The target is a HypC/HybG/HupF family chaperone from Gammaproteobacteria, one of the small proteins that assist hydrogenase maturation. Its binding site comprises the N-terminal residues, neighbouring strands and loops, and one face of a helix.

Target sequence: MCFATPEQVVALGPGFAMIERGGERLPILLHLLDEPVGLGDWLAVQAQRYAVAKLSDGEAQELLDLYQQIDRHLLYQDGVVE

The starting design, an 86-residue minibinder, met this site with its first and third helices: SNDDDDDLILILIIFKTQKSINQKVEDFLQNNDDDDDDEADELRSMIRKIIKIFSDILKQADDDQKPLIAVLKVAIRQLKANLKLI

All structures and binding outcomes here are predictions, with no affinity measurements behind them. Every substitution was made in the binder, and each variant was compared with the working design, the best up to that point.

The first variant combined Pro67Phe, Val71Phe and Gln78Tyr in helix 3. Pro67 had grazed target Glu62 and Leu66, and Val71 had rested on target Phe3. Gln78 had hydrogen-bonded to the target's Ala4 backbone and packed against its Gln46 and Val52. The combination was expected to hurt, and no reliable bound structure emerged. Three new aromatic rings may have crowded the interface, though none could be blamed individually.

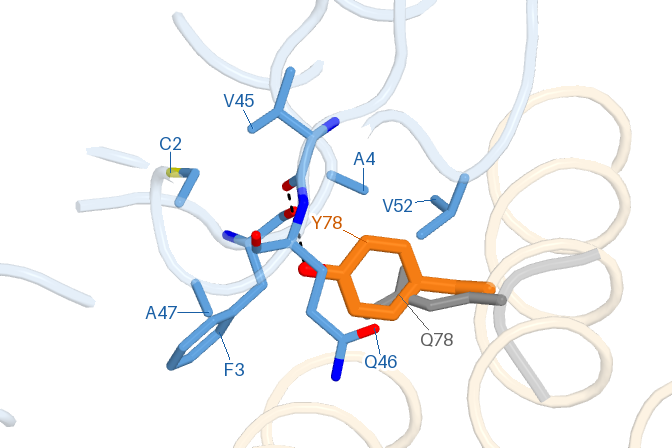
Gln78Tyr beside target Phe3, Ala4, Gln46 and Val52, with the old side chain gray, the new one orange and target residues blue. Here and below, any dashes link polar atoms that lie close in one sampled model; the description keeps to bonds found in a majority of the models.

Leu8Met and Lys19Ser came next, in helix 1. Leu8 had only brushed target Leu66 and Gln69, while Lys19 had lain against target Cys2. This pair was expected to enhance affinity and became the working design. Met8 packed properly on both helix residues, and Ser19 sat lightly against the target's first three residues. Methionine's reach or relief of crowding at the N-terminus could have been responsible.

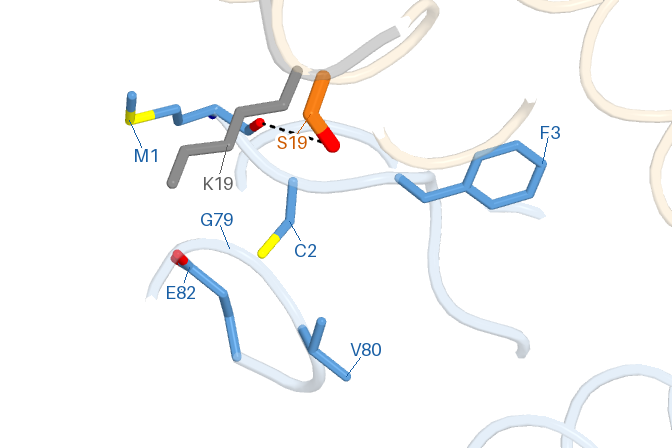
Lys19Ser near target Met1, Cys2 and Phe3.

Ser19Asn was then tried with Glu26Lys and Ala70Gly. Beyond serine's light contacts, Glu26 had formed a salt bridge with target Arg49, and Ala70 had packed on target Glu62. Affinity was expected to fall. Asn19 packed on target Cys2 and hydrogen-bonded to the Phe3 backbone, but Lys26 and Gly70 made no lasting contacts. Reversing a charge near arginine and putting flexible glycine in a helix were both plausible costs.

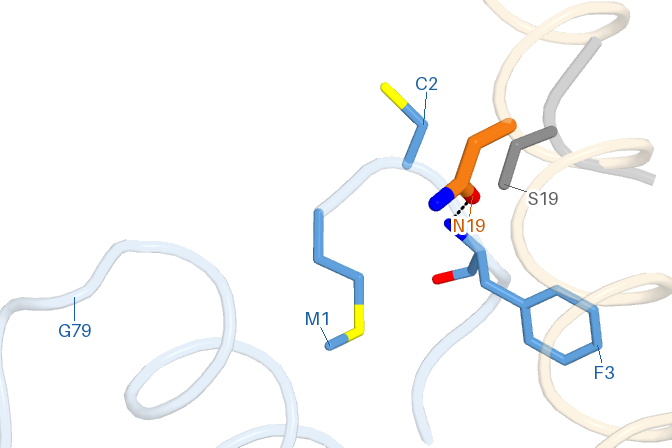
Ser19Asn beside target Met1, Cys2 and Phe3.

Another variant paired Lys66Arg with Leu85Ile. Lys66 had skimmed target Glu62, and Leu85 had spanned target Leu32 and Tyr50. These substitutions were expected to hurt. Arg66 packed on Glu62, but Ile85 kept only Tyr50, and binder Ala81 also lost Leu32. Isoleucine branches close to the backbone and may have fitted this patch less well.

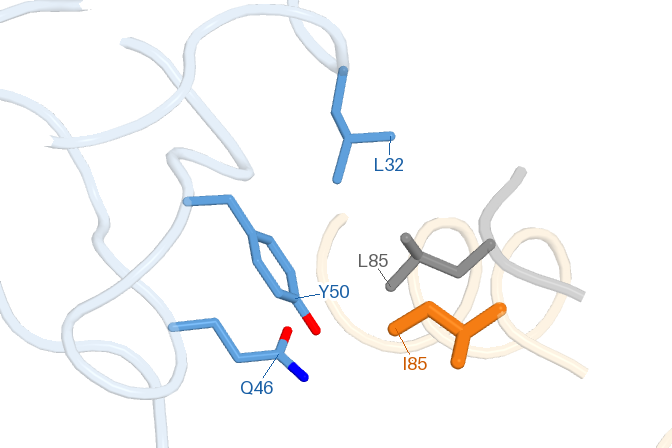
Leu85Ile with target Leu32, Gln46 and Tyr50.

Ser19Asn returned with Leu85Met, again replacing the serine near the target's N-terminus and the leucine between its Leu32 and Tyr50. Predicted affinity was essentially unchanged, so the working design stayed. Asn19 repeated its backbone hydrogen bond, while Met85 kept only Tyr50. Unless the effects cancelled, both were tolerated, suggesting that neither Asn19 nor losing the Leu32 contact fully explained the earlier setbacks.

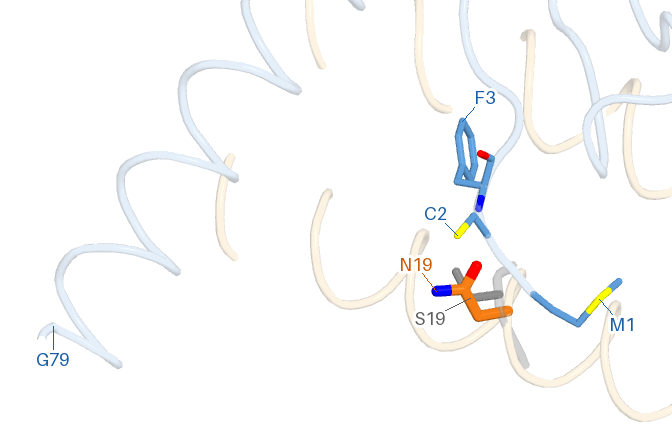
Ser19Asn next to target Met1, Cys2 and Phe3.

Asn22Ala removed a side chain that had hydrogen-bonded to the target's Cys2 backbone and packed on its Gln46. This substitution was expected to help and was carried forward. Ala22 made only slight contact with Gln46, but binder Gln78 gained a hydrogen bond to that residue. The smaller side chain probably let its neighbours settle better, a reminder that a hydrogen bond does not always justify the space it takes.

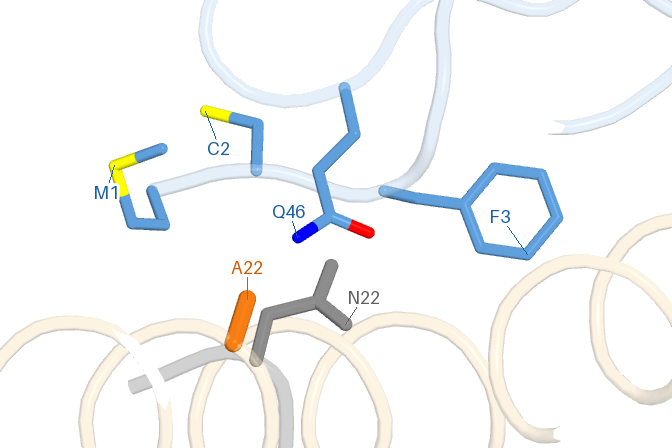
Asn22Ala near target Cys2 and Gln46.

Leu85Gln placed an amide where leucine had touched target Leu32 and Tyr50. It was expected to reduce affinity sharply. Gln85 held on to Leu32 but lost Tyr50. Since the similarly sized methionine had appeared acceptable, polarity was the likely problem: burying an amide sheds favourable bonds to water.

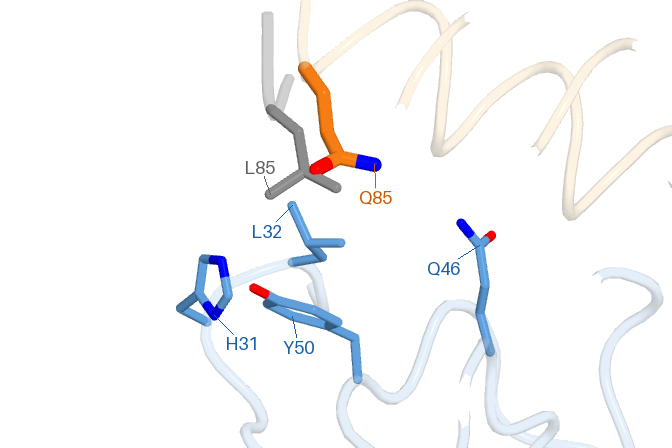
Leu85Gln among target His31, Leu32, Gln46 and Tyr50.

Val74Leu and Lys84Tyr followed. Val74 had packed on target Phe3 and Leu63, while Lys84 had packed on target Leu32 and hydrogen-bonded to its backbone. The pair was expected to weaken binding. Leu74 additionally reached target Ala4 and Ala44, but Tyr84 lacked the hydrogen bond and binder Phe15 lost target Tyr67. Either the missing bond or displacement by the larger leucine could have outweighed the extra packing.

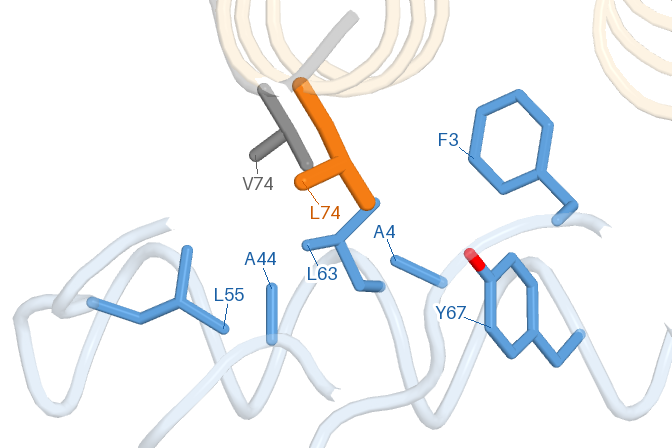
Val74Leu surrounded by target Phe3, Ala4, Ala44, Leu63 and Tyr67.

Helix 1 then received Ile11Val, Phe15Leu, Ser19Arg and Leu29Arg. On the target, Ile11 had touched Leu66, Phe15 had covered Phe3, Tyr67 and Ile70, and Ser19 had brushed the N-terminus; Leu29 had no regular partner. Together they were expected to hurt badly. Val11 kept its contact and Arg19 packed on target Cys2, but Leu15 retained only Phe3. Arg29 hydrogen-bonded to target Tyr50 while approaching the like-charged Arg49. Lost hydrophobic coverage and repulsion may both have contributed.

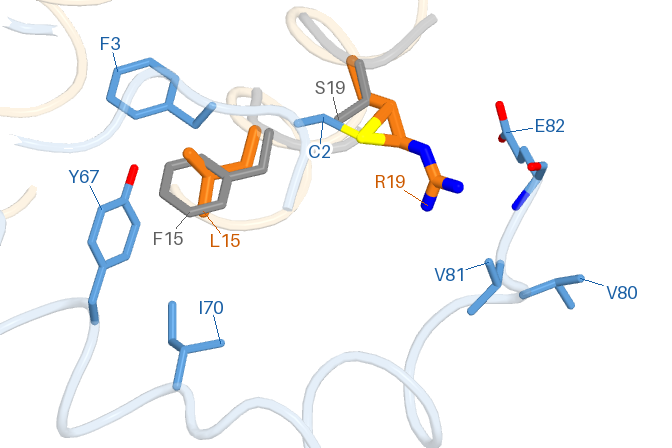
Phe15Leu and Ser19Arg near target Cys2, Phe3, Tyr67 and Ile70.

Ala75Met enlarged a residue that had sat directly against target Phe3. A large loss of affinity was expected. Met75 merely grazed target Tyr67, and binder positions 18, 74 and 75 all lost their packing on Phe3. Alanine's small size had apparently left the room that this ring needed.

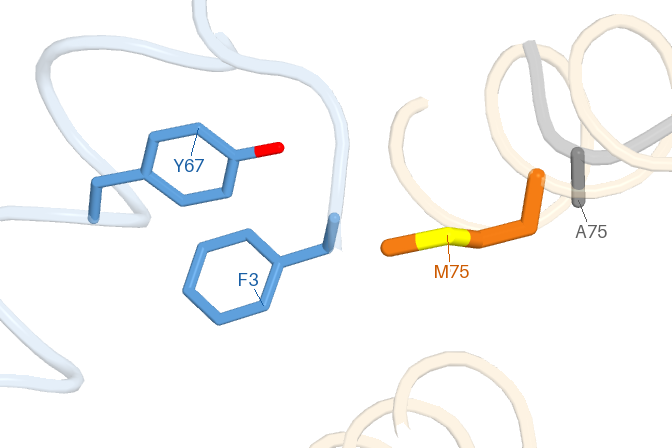
Ala75Met beside target Phe3 and Tyr67.

Leu12Ala shortened a side chain that had packed on target Ile70. This was expected to reduce affinity. Ala12 made no steady contact, presumably because a methyl group could not span the gap to the target helix.

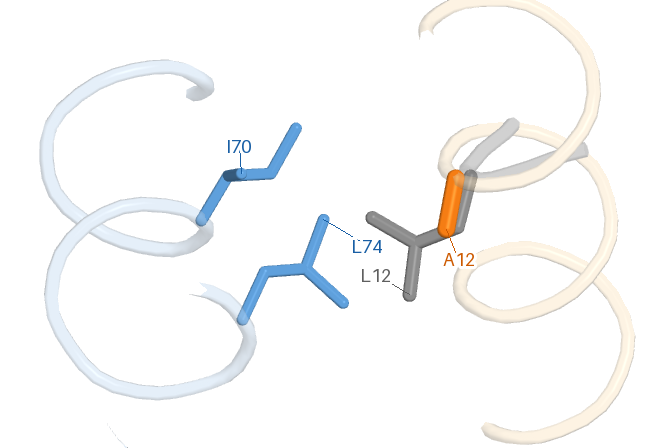
Leu12Ala opposite target Ile70 and Leu74.

Gln23Ile, Lys66Pro, Gln78Asp and Leu85Val were introduced together. Gln23 had lacked a steady partner, Lys66 had skimmed target Glu62, Gln78 had hydrogen-bonded to target Ala4 and Gln46, and Leu85 had bridged target Leu32 and Tyr50. The set was expected to hurt severely, and its placement on the target was too uncertain to assign contacts. Proline can disrupt a helix, aspartate lacks glutamine's side-chain donor, and valine has less reach than leucine, so several causes were possible.

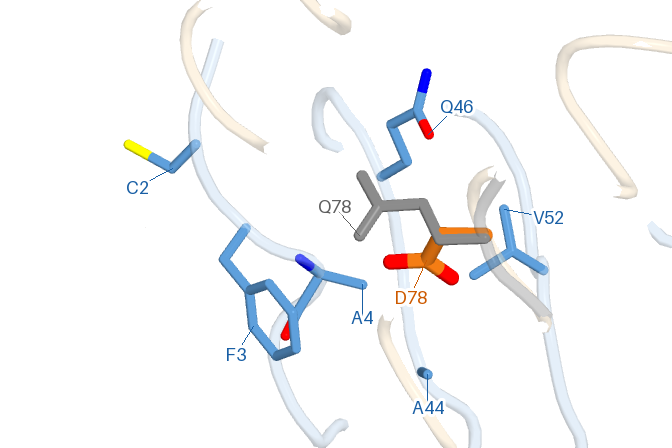
Gln78Asp, with the variant overlaid on the earlier design's pose, near target Phe3, Ala4, Gln46 and Val52.

Phe15Met and Glu26Met replaced the ring lying on target Phe3, Tyr67 and Ile70 and a glutamate that by then had no stable contact. They were expected to help, and both entered the working design. Met15 kept all three partners and added target Leu66, while Met26 packed on target Tyr50. Long, flexible nonpolar chains seemed to suit both surfaces, although their separate contributions were unresolved.

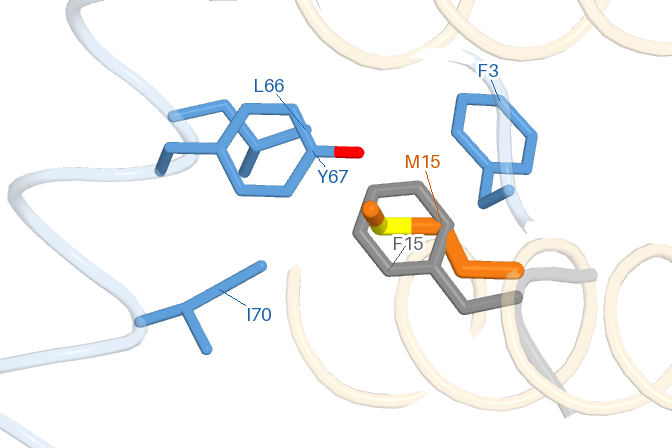
Phe15Met against target Phe3, Leu66, Tyr67 and Ile70.

Lys66Arg, Pro67Gln and Ala70Val altered a stretch facing target Glu62, which Ala70 had packed on and the other two had brushed. The trio was expected to enhance affinity and was kept. Arg66 formed a salt bridge with Glu62, Gln67 packed on target Leu66, and Val70 reached target Glu59, Glu62 and Leu63. Broader contact with the target helix was a likely reason. Arg66 had also appeared in a poorer variant, so it was no guarantee by itself.

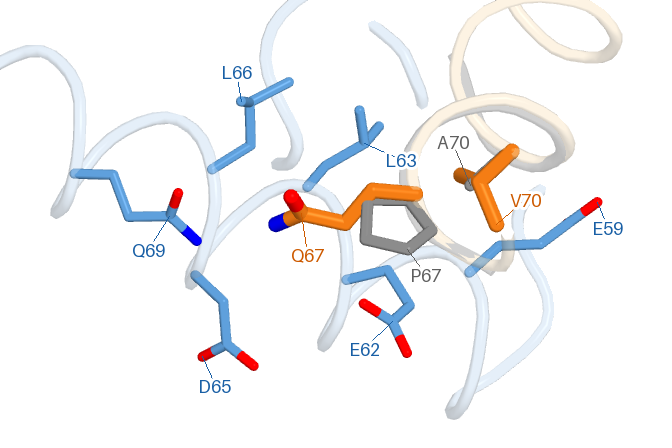
Ala70Val and Pro67Gln facing target Glu59, Glu62, Leu63, Leu66 and Gln69.

Next came Gln18Asn, Leu29Val, Ser55Glu and Lys73Arg. Gln18 had packed on target Phe3, Leu29 and Lys73 had grazed target Tyr50 and Glu59 respectively, and Ser55, in helix 2, had no steady contact. These substitutions were expected to help and were adopted. Asn18 and Arg73 kept the same contacts, while Val29 and Glu55 had none, which did little to explain the result. Elsewhere, binder Met26 gained target Cys2 and binder Gln67 hydrogen-bonded to target Gln69, hinting at a subtle repositioning.

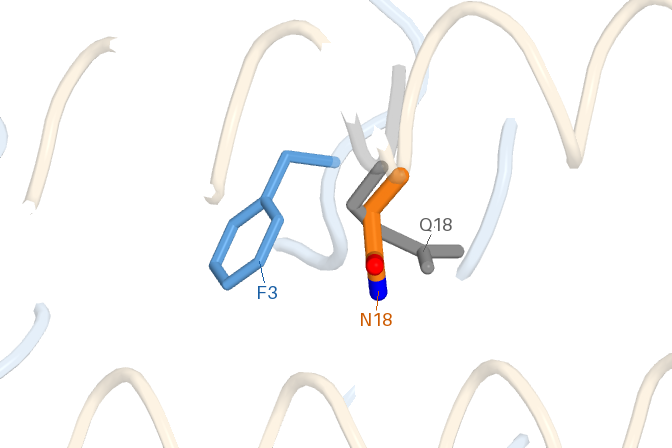
Gln18Asn beside target Phe3.

Asn18Gln, Met26Glu and Phe28Tyr were then combined. Asn18 had touched target Phe3, Met26 had packed on target Cys2, Ala47 and Tyr50, and Phe28 had no regular partner. The variant was expected to reduce affinity. Gln18 still met Phe3, Tyr28 made no steady contact, and Glu26 traded methionine's packing for a salt bridge with target Arg49. That was probably a poor exchange, since water competes for exposed charges, though it was not tested alone.

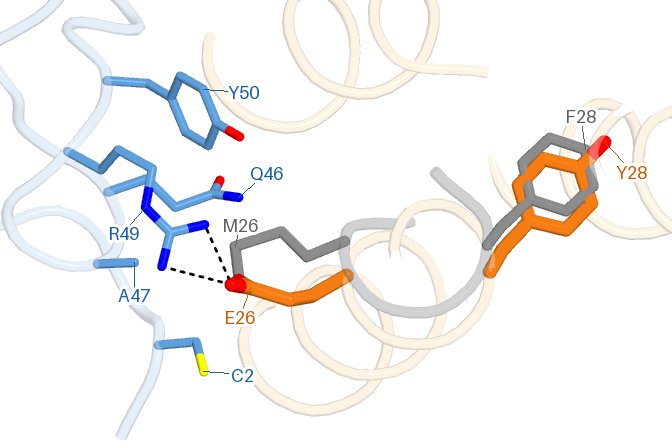
Met26Glu and Phe28Tyr near target Cys2, Ala47, Arg49 and Tyr50.

The best design was therefore the one completed by Gln18Asn, Leu29Val, Ser55Glu and Lys73Arg. It also carried Leu8Met, Phe15Met, Lys19Ser, Asn22Ala, Glu26Met, Lys66Arg, Pro67Gln and Ala70Val. It had a confidently modelled interface and was expected to bind far better than the starting design.

Its sequence was: SNDDDDDMILILIIMKTNSSIAQKVMDFVQNNDDDDDDEADELRSMIRKIIKIFEDILKQADDDQRQLIVVLRVAIRQLKANLKLI

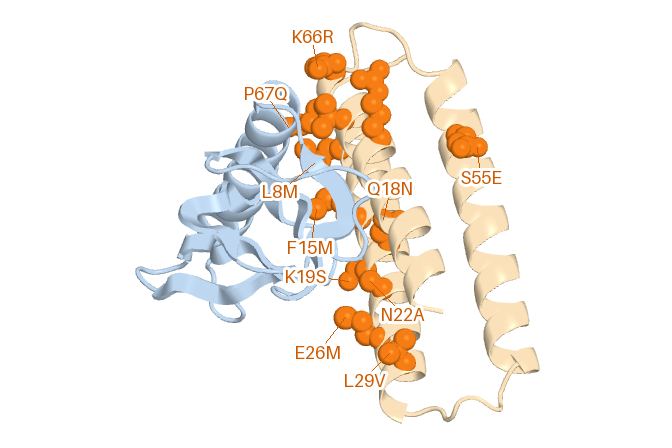
The final complex, with the target pale blue, the binder pale orange and side chains that differ from the start shown as orange spheres.

The predictions favored a binder that enclosed target Phe3 with Met15, Asn18, Val74 and a small Ala75. The target helix suited long nonpolar side chains at binder positions 8, 11, 12 and 15, with Gln67 and Val70 extending the contact. Near the target's N-terminus, alanine was preferred to asparagine at binder position 22, and the best design had serine at 19 and methionine at 26. Target Leu32 and Tyr50 called for a nonpolar residue at binder position 85, leucine or perhaps methionine.

Binder Gln78, Asn82, Arg77 and Lys84 supplied polar anchors to the target's backbone and its Gln46, Glu59 and Asp34, although none was tested alone. The clearest things to avoid were bulk at binder position 75, glutamine at 85 and truncation at 12. More tentatively, the predictions disfavored replacing Gln78, crowding helix 3 with aromatic rings and placing positive charge near target Arg49.